The target was a dUTP diphosphatase from Mycoplasmatota, or possibly one domain of it: MNLTELFDMQKKLDKEIEKKCNTLNPKFTKKEMTLNRTIALMVEAGEFINEVQTFKYWKHNKLINKSNILEEFADLLHFYLTLAYENNVYPEFKPFINEYNDINVQFKELFISISNLMNNTTADNIRKSIEIALGSFVMLGYNYSELYQAYFFKNQKNYKRLYSDY

The starting binder was a nanobody (VHH): QVQLVESGGGSAQPGGSLRLSCAVSGSLFGVVAMGWFRQAPGKQRELVARIMRNIGSTNYADSVKGRFTISRDNGWNTVYLQSNSLKPEDSAVYYCNVLKFSGDLDDFVNYWGQGTQVTVSS

Here is the predicted structure of the unmutated complex.
Amino acid sequence: MNLTELFDMQKKLDKEIEKKCNTLNPKFTKKEMTLNRTIALMVEAGEFINEVQTFKYWKHNKLINKSNILEEFADLLHFYLTLAYENNVYPEFKPFINEYNDINVQFKELFISISNLMNNTTADNIRKSIEIALGSFVMLGYNYSELYQAYFFKNQKNYKRLYSDY
Amino acid sequence: QVQLVESGGGSAQPGGSLRLSCAVSGSLFGVVAMGWFRQAPGKQRELVARIMRNIGSTNYADSVKGRFTISRDNGWNTVYLQSNSLKPEDSAVYYCNVLKFSGDLDDFVNYWGQGTQVTVSS
Repeated sequence: MNLTELFDMQKKLDKEIEKKCNTLNPKFTKKEMTLNRTIALMVEAGEFINEVQTFKYWKHNKLINKSNILEEFADLLHFYLTLAYENNVYPEFKPFINEYNDINVQFKELFISISNLMNNTTADNIRKSIEIALGSFVMLGYNYSELYQAYFFKNQKNYKRLYSDY
Repeated sequence: QVQLVESGGGSAQPGGSLRLSCAVSGSLFGVVAMGWFRQAPGKQRELVARIMRNIGSTNYADSVKGRFTISRDNGWNTVYLQSNSLKPEDSAVYYCNVLKFSGDLDDFVNYWGQGTQVTVSS
């Protein structure tokens, strides 16, 4: 799965964010920004998993909203793309599916991988975590066209927020 | 590899019912969905119903909503299509489908059965 186009879209957005923020007090070093982005990854992974709802053993009526799942995955992907291009991760990925083909086991591996990259933010740890996240996406039966459209929609929302001064 | 064998097709009168079954054998690793498609003479193959393995959600063509129900056994070795309130426009060859993630590519692979004929008299 090649994400070169998404890397380029994210680089452009981040450059515009940087321009806008440089008219404000700079607050964070690169190291602090990396930490903040890895925390955001953990939060967004939880929000994504919460929309998939497969862990909610107490619920009998799970109302699945595909648009919400795709939006939360795009939020997660946003932080992954910034970490990836900043750490020179090659933009070709092979989605990883756990040997049990179990979505909740996949989500466990996703959380572990984010914890590992939070503790040690290397290109290899970023790649492994992205491949597990993409594995989750394909295990849900979603394809690259759906990934691209969800990311594009979120990218446009981020530009709108940037210029509306949220 | 995955092998698919449909059964339960045949003739029905308008308003009648048929239950289609698909026996699924082989490796289910990477299977993300199972479903039913149909093809009438001179038309393209169309989705009828799909069930997602991991979420369990279903998707139906608008033309069959409320009349058709997809289901499966616990082991995903059989997928069913309960077809109620049949109409002449439901006449087609019905194909069982399995969607499987290909381990070496970003793409999914479709597996198809040989099809079973459903004929609803006019």

Residues are numbered sequentially along each chain, not by an antibody scheme. The site combined a target loop running through P95, I97, E99 and N101 with a helix end, V138 to L140, and the G141 to N143 loop beyond it. In the binder's CDR1, F29 lay against target I97, E99 and N101, and V32 against M139 and G141. In CDR2, N54 met target I103 and the M139 backbone, while I55 rested on I64 and L140. From CDR3, F101 covered target P95, I97 and V138, D106 engaged M1, and F108 spanned V138 and G141 to N143.

All structures and outcomes here were computed, not measured. Each substitution was made in the binder, on the best design so far, and judged against that design.

Introduced into the starting design, D106V produced a large loss in predicted binding. The aspartate had rested against target M1 and hydrogen-bonded to its backbone, an interaction that a valine side chain cannot make. The variant could not be placed reliably on the target, so the missing bond is only a plausible cause.

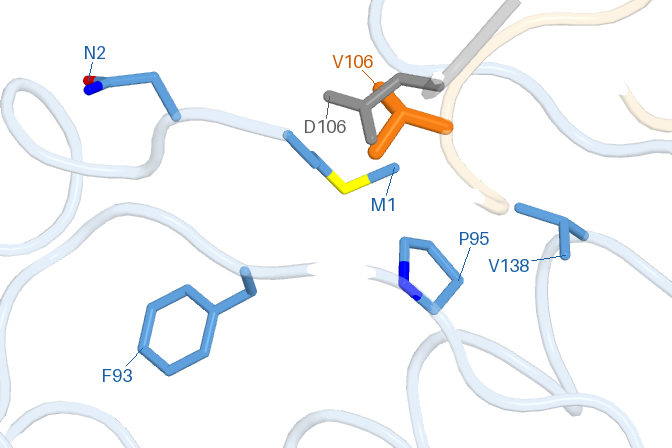
D106V overlaid on the earlier pose near target M1 and P95, with the old side chain gray, the new one orange and target residues blue. Each close-up shows one of several predicted models, with close polar atoms joined by dashes; the text follows the consensus of the predictions, so the two can differ.

For the binder carrying F108W, the modelled association was strongly disfavored relative to the starting design. The phenylalanine had lain across target V138, G141, Y142 and N143. No dependable binding mode emerged with tryptophan, whose larger ring system may not have fitted a surface shaped to a plain phenyl ring.

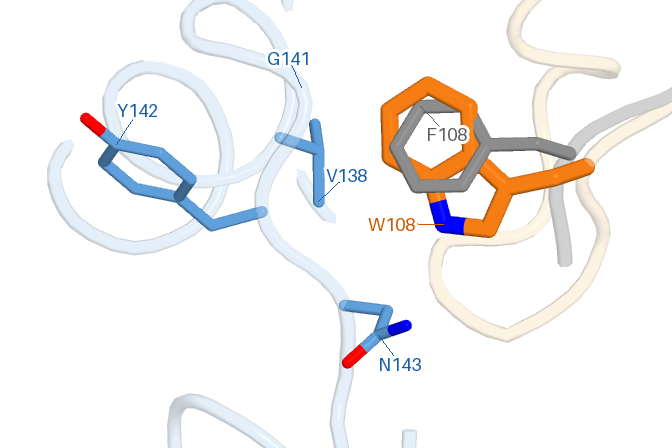
F108W overlaid on the earlier pose beside target V138, G141, Y142 and N143.

With R53E in CDR2, predicted binding went down. The arginine had only grazed target N101, and the variant's position on the target was uncertain. So faint a contact explains little, although a new negative charge may have been unwelcome near a target loop carrying E99 and D102.

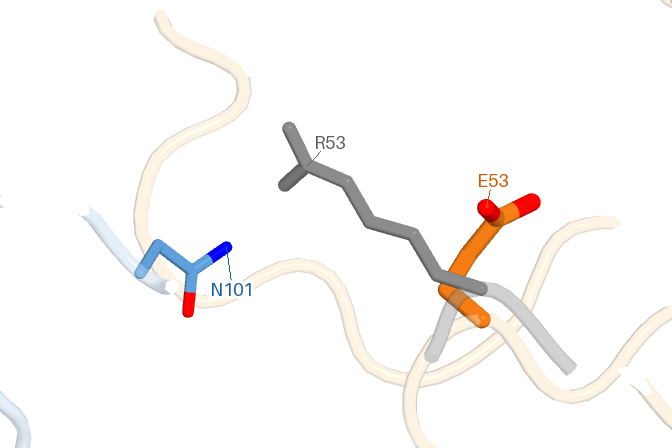
R53E overlaid on the earlier pose near target N101.

D106N produced a large loss in computed binding, again leaving no trustworthy model of the complex. Asparagine keeps nearly the shape of aspartate and can still form hydrogen bonds, but it has no charge. This suggested that the contact with target M1 depended on the carboxylate itself, perhaps through attraction to the chain's free amino terminus.

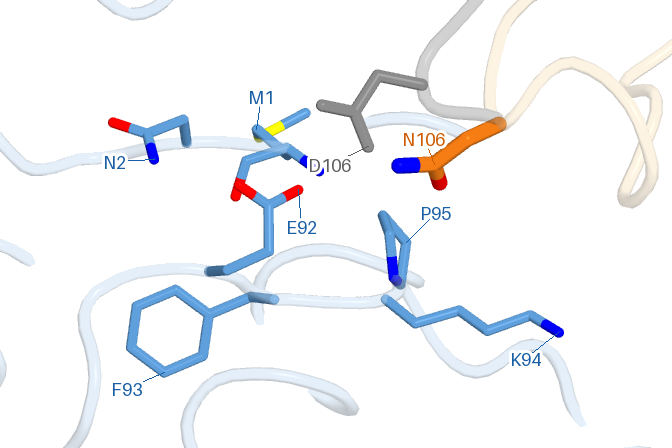
D106N overlaid on the earlier pose near target M1, N2 and E92 to P95.

With L99K in CDR3, the predicted association was strongly favored over the starting design. The leucine had made no consistent contact, whereas the lysine hydrogen-bonded to the backbone of target G141. A long, flexible side chain ending in a donor is well suited to reaching an exposed carbonyl, which may explain the gain. L99K was carried forward.

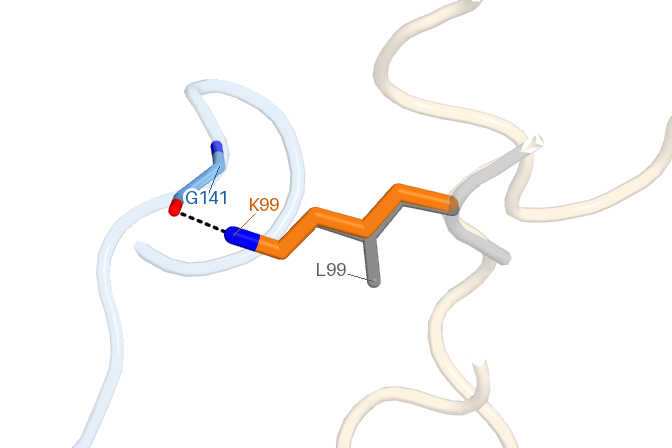
L99K beside target G141.

When M52I was made in this new binder, predicted binding went down. The methionine had brushed target L140 and G141, and the isoleucine brushed only L140. Nearby, binder I55 lost its contacts with target I64 and L140, so the branched side chain may have shifted CDR2 away from that hydrophobic patch.

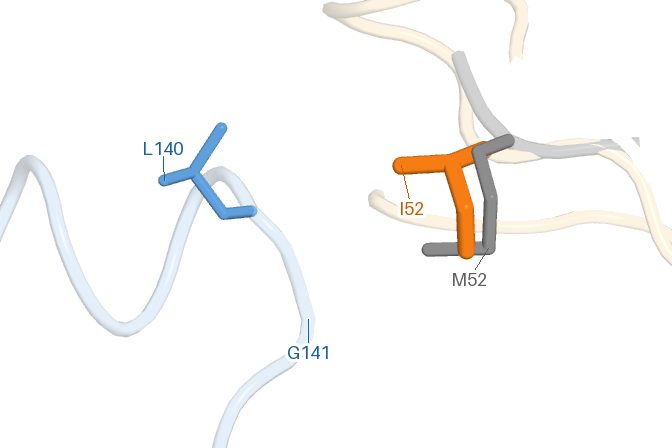
M52I near target L140 and G141.

G30P in CDR1 produced no net change in predicted binding. The glycine backbone had hydrogen-bonded to target N101, while proline, which lacks a backbone NH, leaned on I97 instead. Binder V31 gained a backbone bond to target N101, binder N54 gained a bond to the target I103 backbone, and binder F29 reached target N98. These changes apparently balanced out, and glycine was retained.

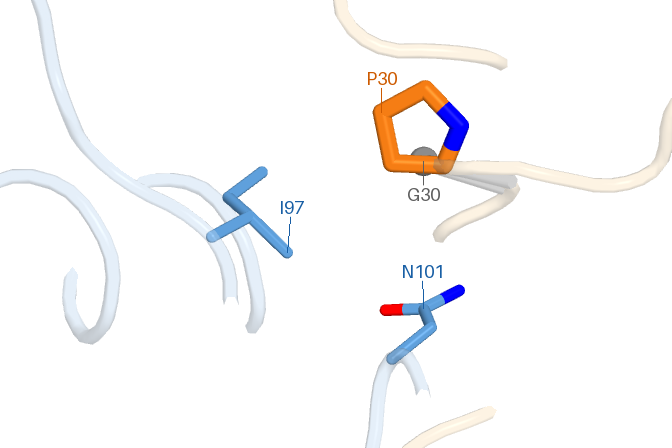
G30P beside target I97 and N101.

For the binder carrying V31I, the computed association was disfavored relative to the best design so far. Both valine and isoleucine made only glancing contact with target N101. The extra carbon found nothing new to touch, but the contacts do not explain the decline.

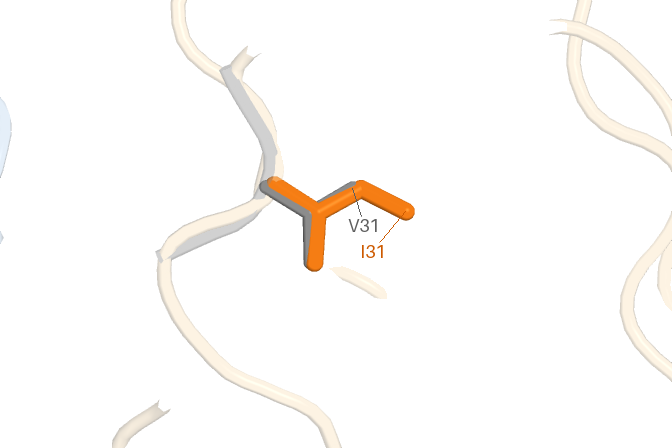
V31I, with no target residue close enough to be drawn.

With F101Y in CDR3, predicted binding went up. The tyrosine ring stayed against target P95 and V138 but gave up the phenylalanine's contact with I97. No new hydrogen bond appeared, so the contacts leave the gain unexplained, though a hydroxyl could suit a ring edge that faces solvent. F101Y joined L99K in the best design so far.

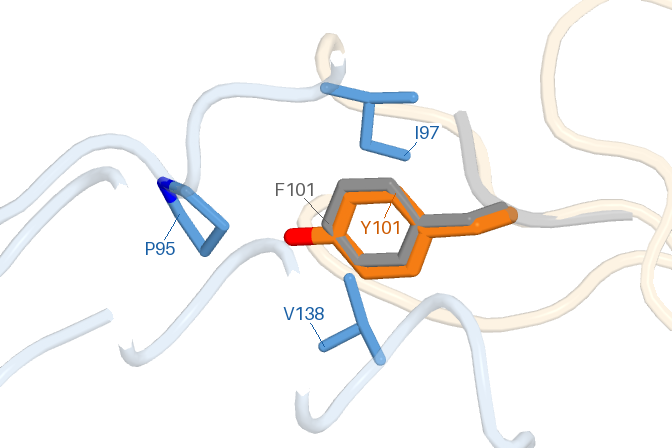
F101Y among target P95, I97 and V138.

Introduced into that design, N54Q produced a gain in predicted binding. The asparagine had touched target I103 and hydrogen-bonded to the M139 backbone. Glutamine, one methylene longer, bonded instead to the backbones of target N101 and I103 while lying against both I103 and M139. The added reach seems to have outweighed a lost contact between binder R53 and target N101, and N54Q was kept.

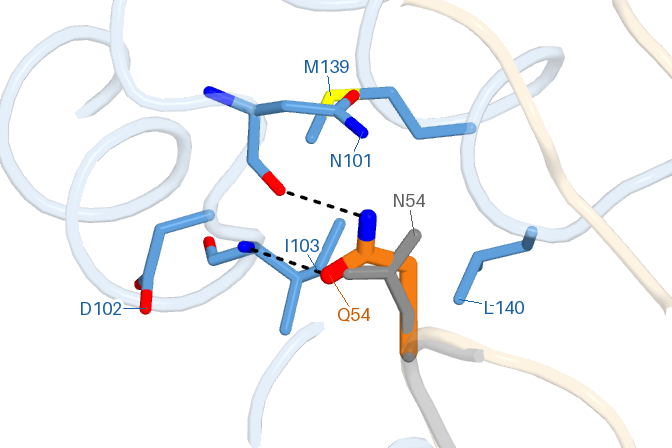
N54Q between target N101 to I103 and M139 to L140.

For the binder carrying D106T, the modelled association was strongly disfavored relative to the best design so far. Threonine lost the hydrogen bond to target M1 and scarcely reached that residue. The substitution did remove a negative charge near target E92, and binder Y101 gained contact with target I97, but neither compensated. As with valine and asparagine, losing the carboxylate was the likely cost.

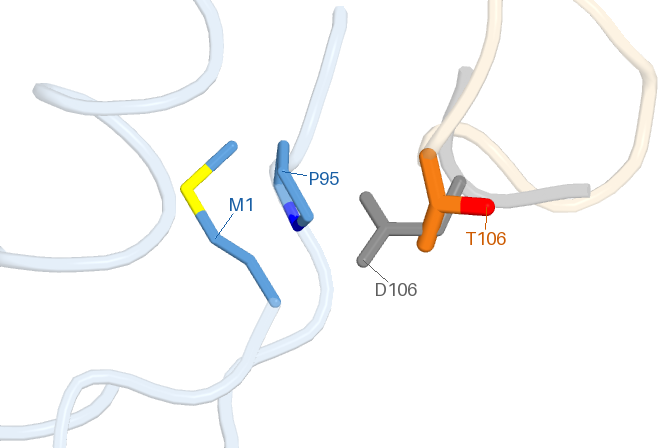
D106T near target M1 and P95.

When V32D was made in CDR1, predicted binding fell sharply, and the variant had no well-defined position on the target. The valine had sat against target M139 and G141. A carboxylate there would probably have to shed water without finding a positive partner.

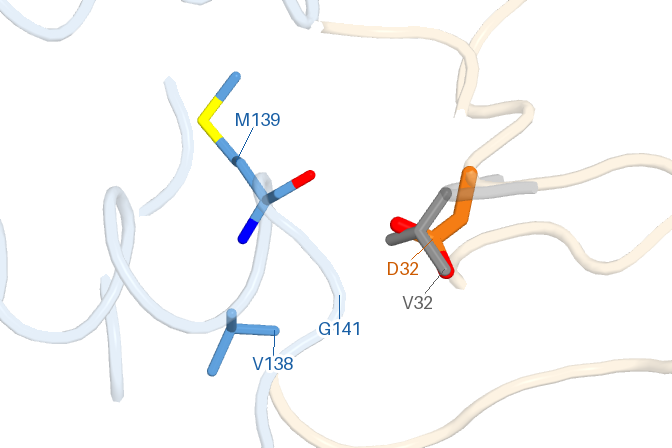
V32D overlaid on the earlier pose beside target V138, M139 and G141.

S57T in CDR2 left computed binding essentially unchanged. The serine had had no lasting contact, and the threonine, with its extra methyl group, reached target I64. Binder I55 meanwhile lost contact with target V52. One small nonpolar contact seems to have replaced another, and serine stayed.

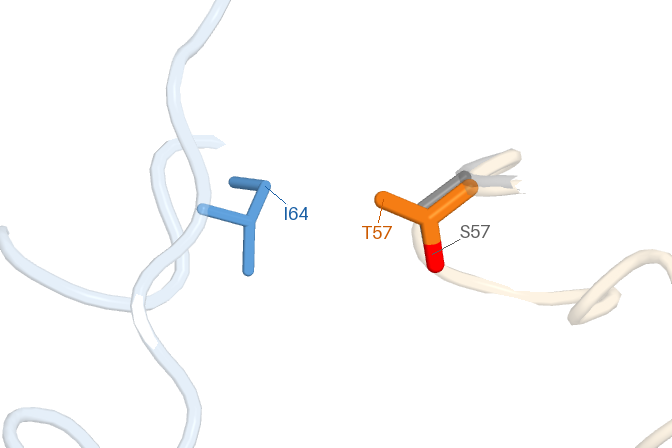
S57T beside target I64.

With F108Y, the predicted association was strongly disfavored relative to the best design so far. The tyrosine hydrogen-bonded to the backbones of target V138 and Y142, but of the four residues the phenylalanine had covered, it lay against only G141. Binder D106 also lost its hold on target M1, where binder D104 took its place, and binder Y101 gained contact with target I97. Accommodating the hydroxyl apparently rearranged CDR3 at a cost the new bonds could not repay. Like tryptophan, tyrosine may simply have been too large here.

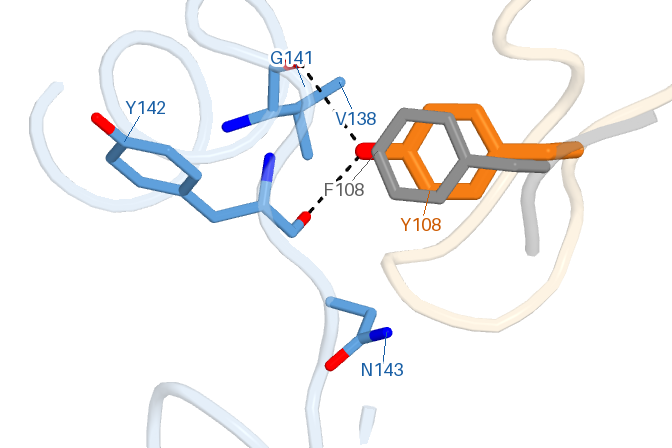
F108Y beside target V138, G141, Y142 and N143.

When V32E was made, predicted binding dropped steeply. The glutamate still touched target M139 but no longer G141. Binder K99 regained its bond to the target G141 backbone, absent from the best design so far, without rescuing the variant. Both acids fared badly at position 32, consistent with a site that prefers an uncharged side chain.

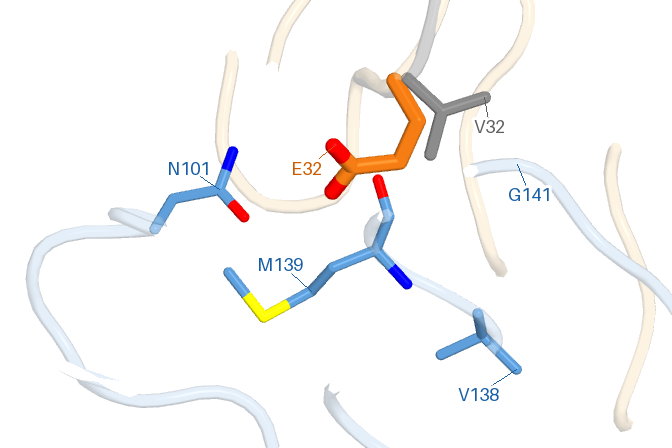
V32E near target N101, V138, M139 and G141.

F29I in CDR1 produced a gain in predicted binding. The isoleucine kept the contacts with target I97 and E99 but no longer lay against N101. That asparagine now hydrogen-bonded to the backbones of binder G30 and V31, and its own backbone bonded to binder R53, although binder I55 lost contact with target V52. Removing the bulky ring may have let the binder's loops settle around target N101. F29I was kept.

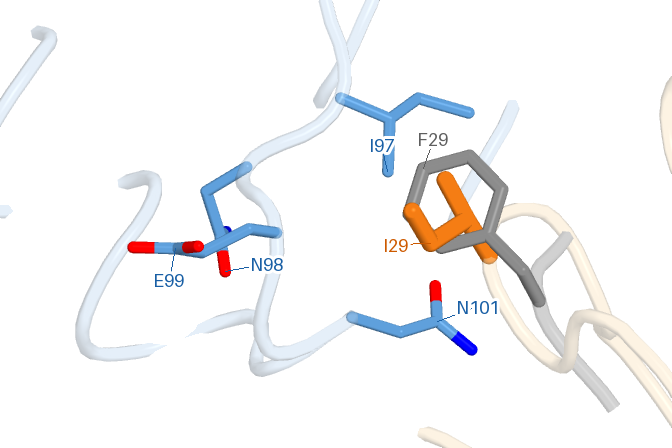
F29I beside target I97, N98, E99 and N101.

The best design overall carried F29I/N54Q/L99K/F101Y, and its predicted binding was far better than the starting design's, with a confidently modelled interface: QVQLVESGGGSAQPGGSLRLSCAVSGSLIGVVAMGWFRQAPGKQRELVARIMRQIGSTNYADSVKGRFTISRDNGWNTVYLQSNSLKPEDSAVYYCNVKKYSGDLDDFVNYWGQGTQVTVSS

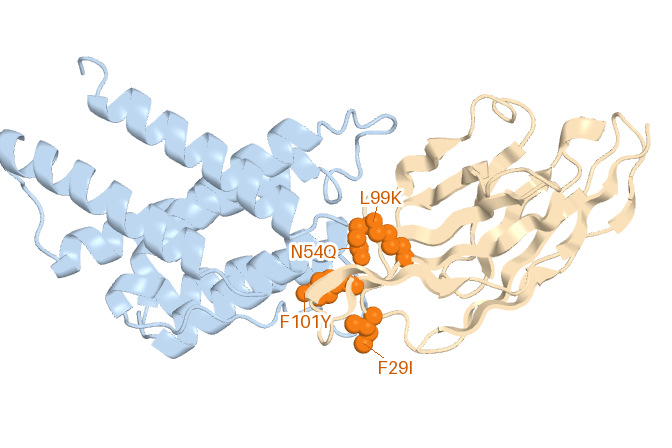
The final complex, with the target pale blue, the binder pale orange and the side chains that differ from the start as orange spheres.

The predictions favored a binder that surrounded target N101 with hydrogen bonds, from the backbones of residues 28, 30 and 31 and from R53 and Q54, the glutamine also reaching the target I103 backbone. Nonpolar contacts flanked this network: isoleucine at 29 against target I97 and E99, valine at 32 against M139 and G141, and isoleucine at 55 against I64 and L140. In CDR3, they favored aspartate at 106 for target M1, phenylalanine at 108 for V138 and G141 to N143, and tyrosine at 101 for P95 and V138. Lysine at 99 brought the largest predicted gain, although its bond to target G141 was not a steady feature of the final model.

The changes to avoid, by the same predictions, were above all neutral replacements at 106, larger rings at 108 and acids at 32, and to a lesser degree glutamate at 53 and isoleucine at 31 or 52. Proline at 30 and threonine at 57 were tolerated but offered no expected advantage.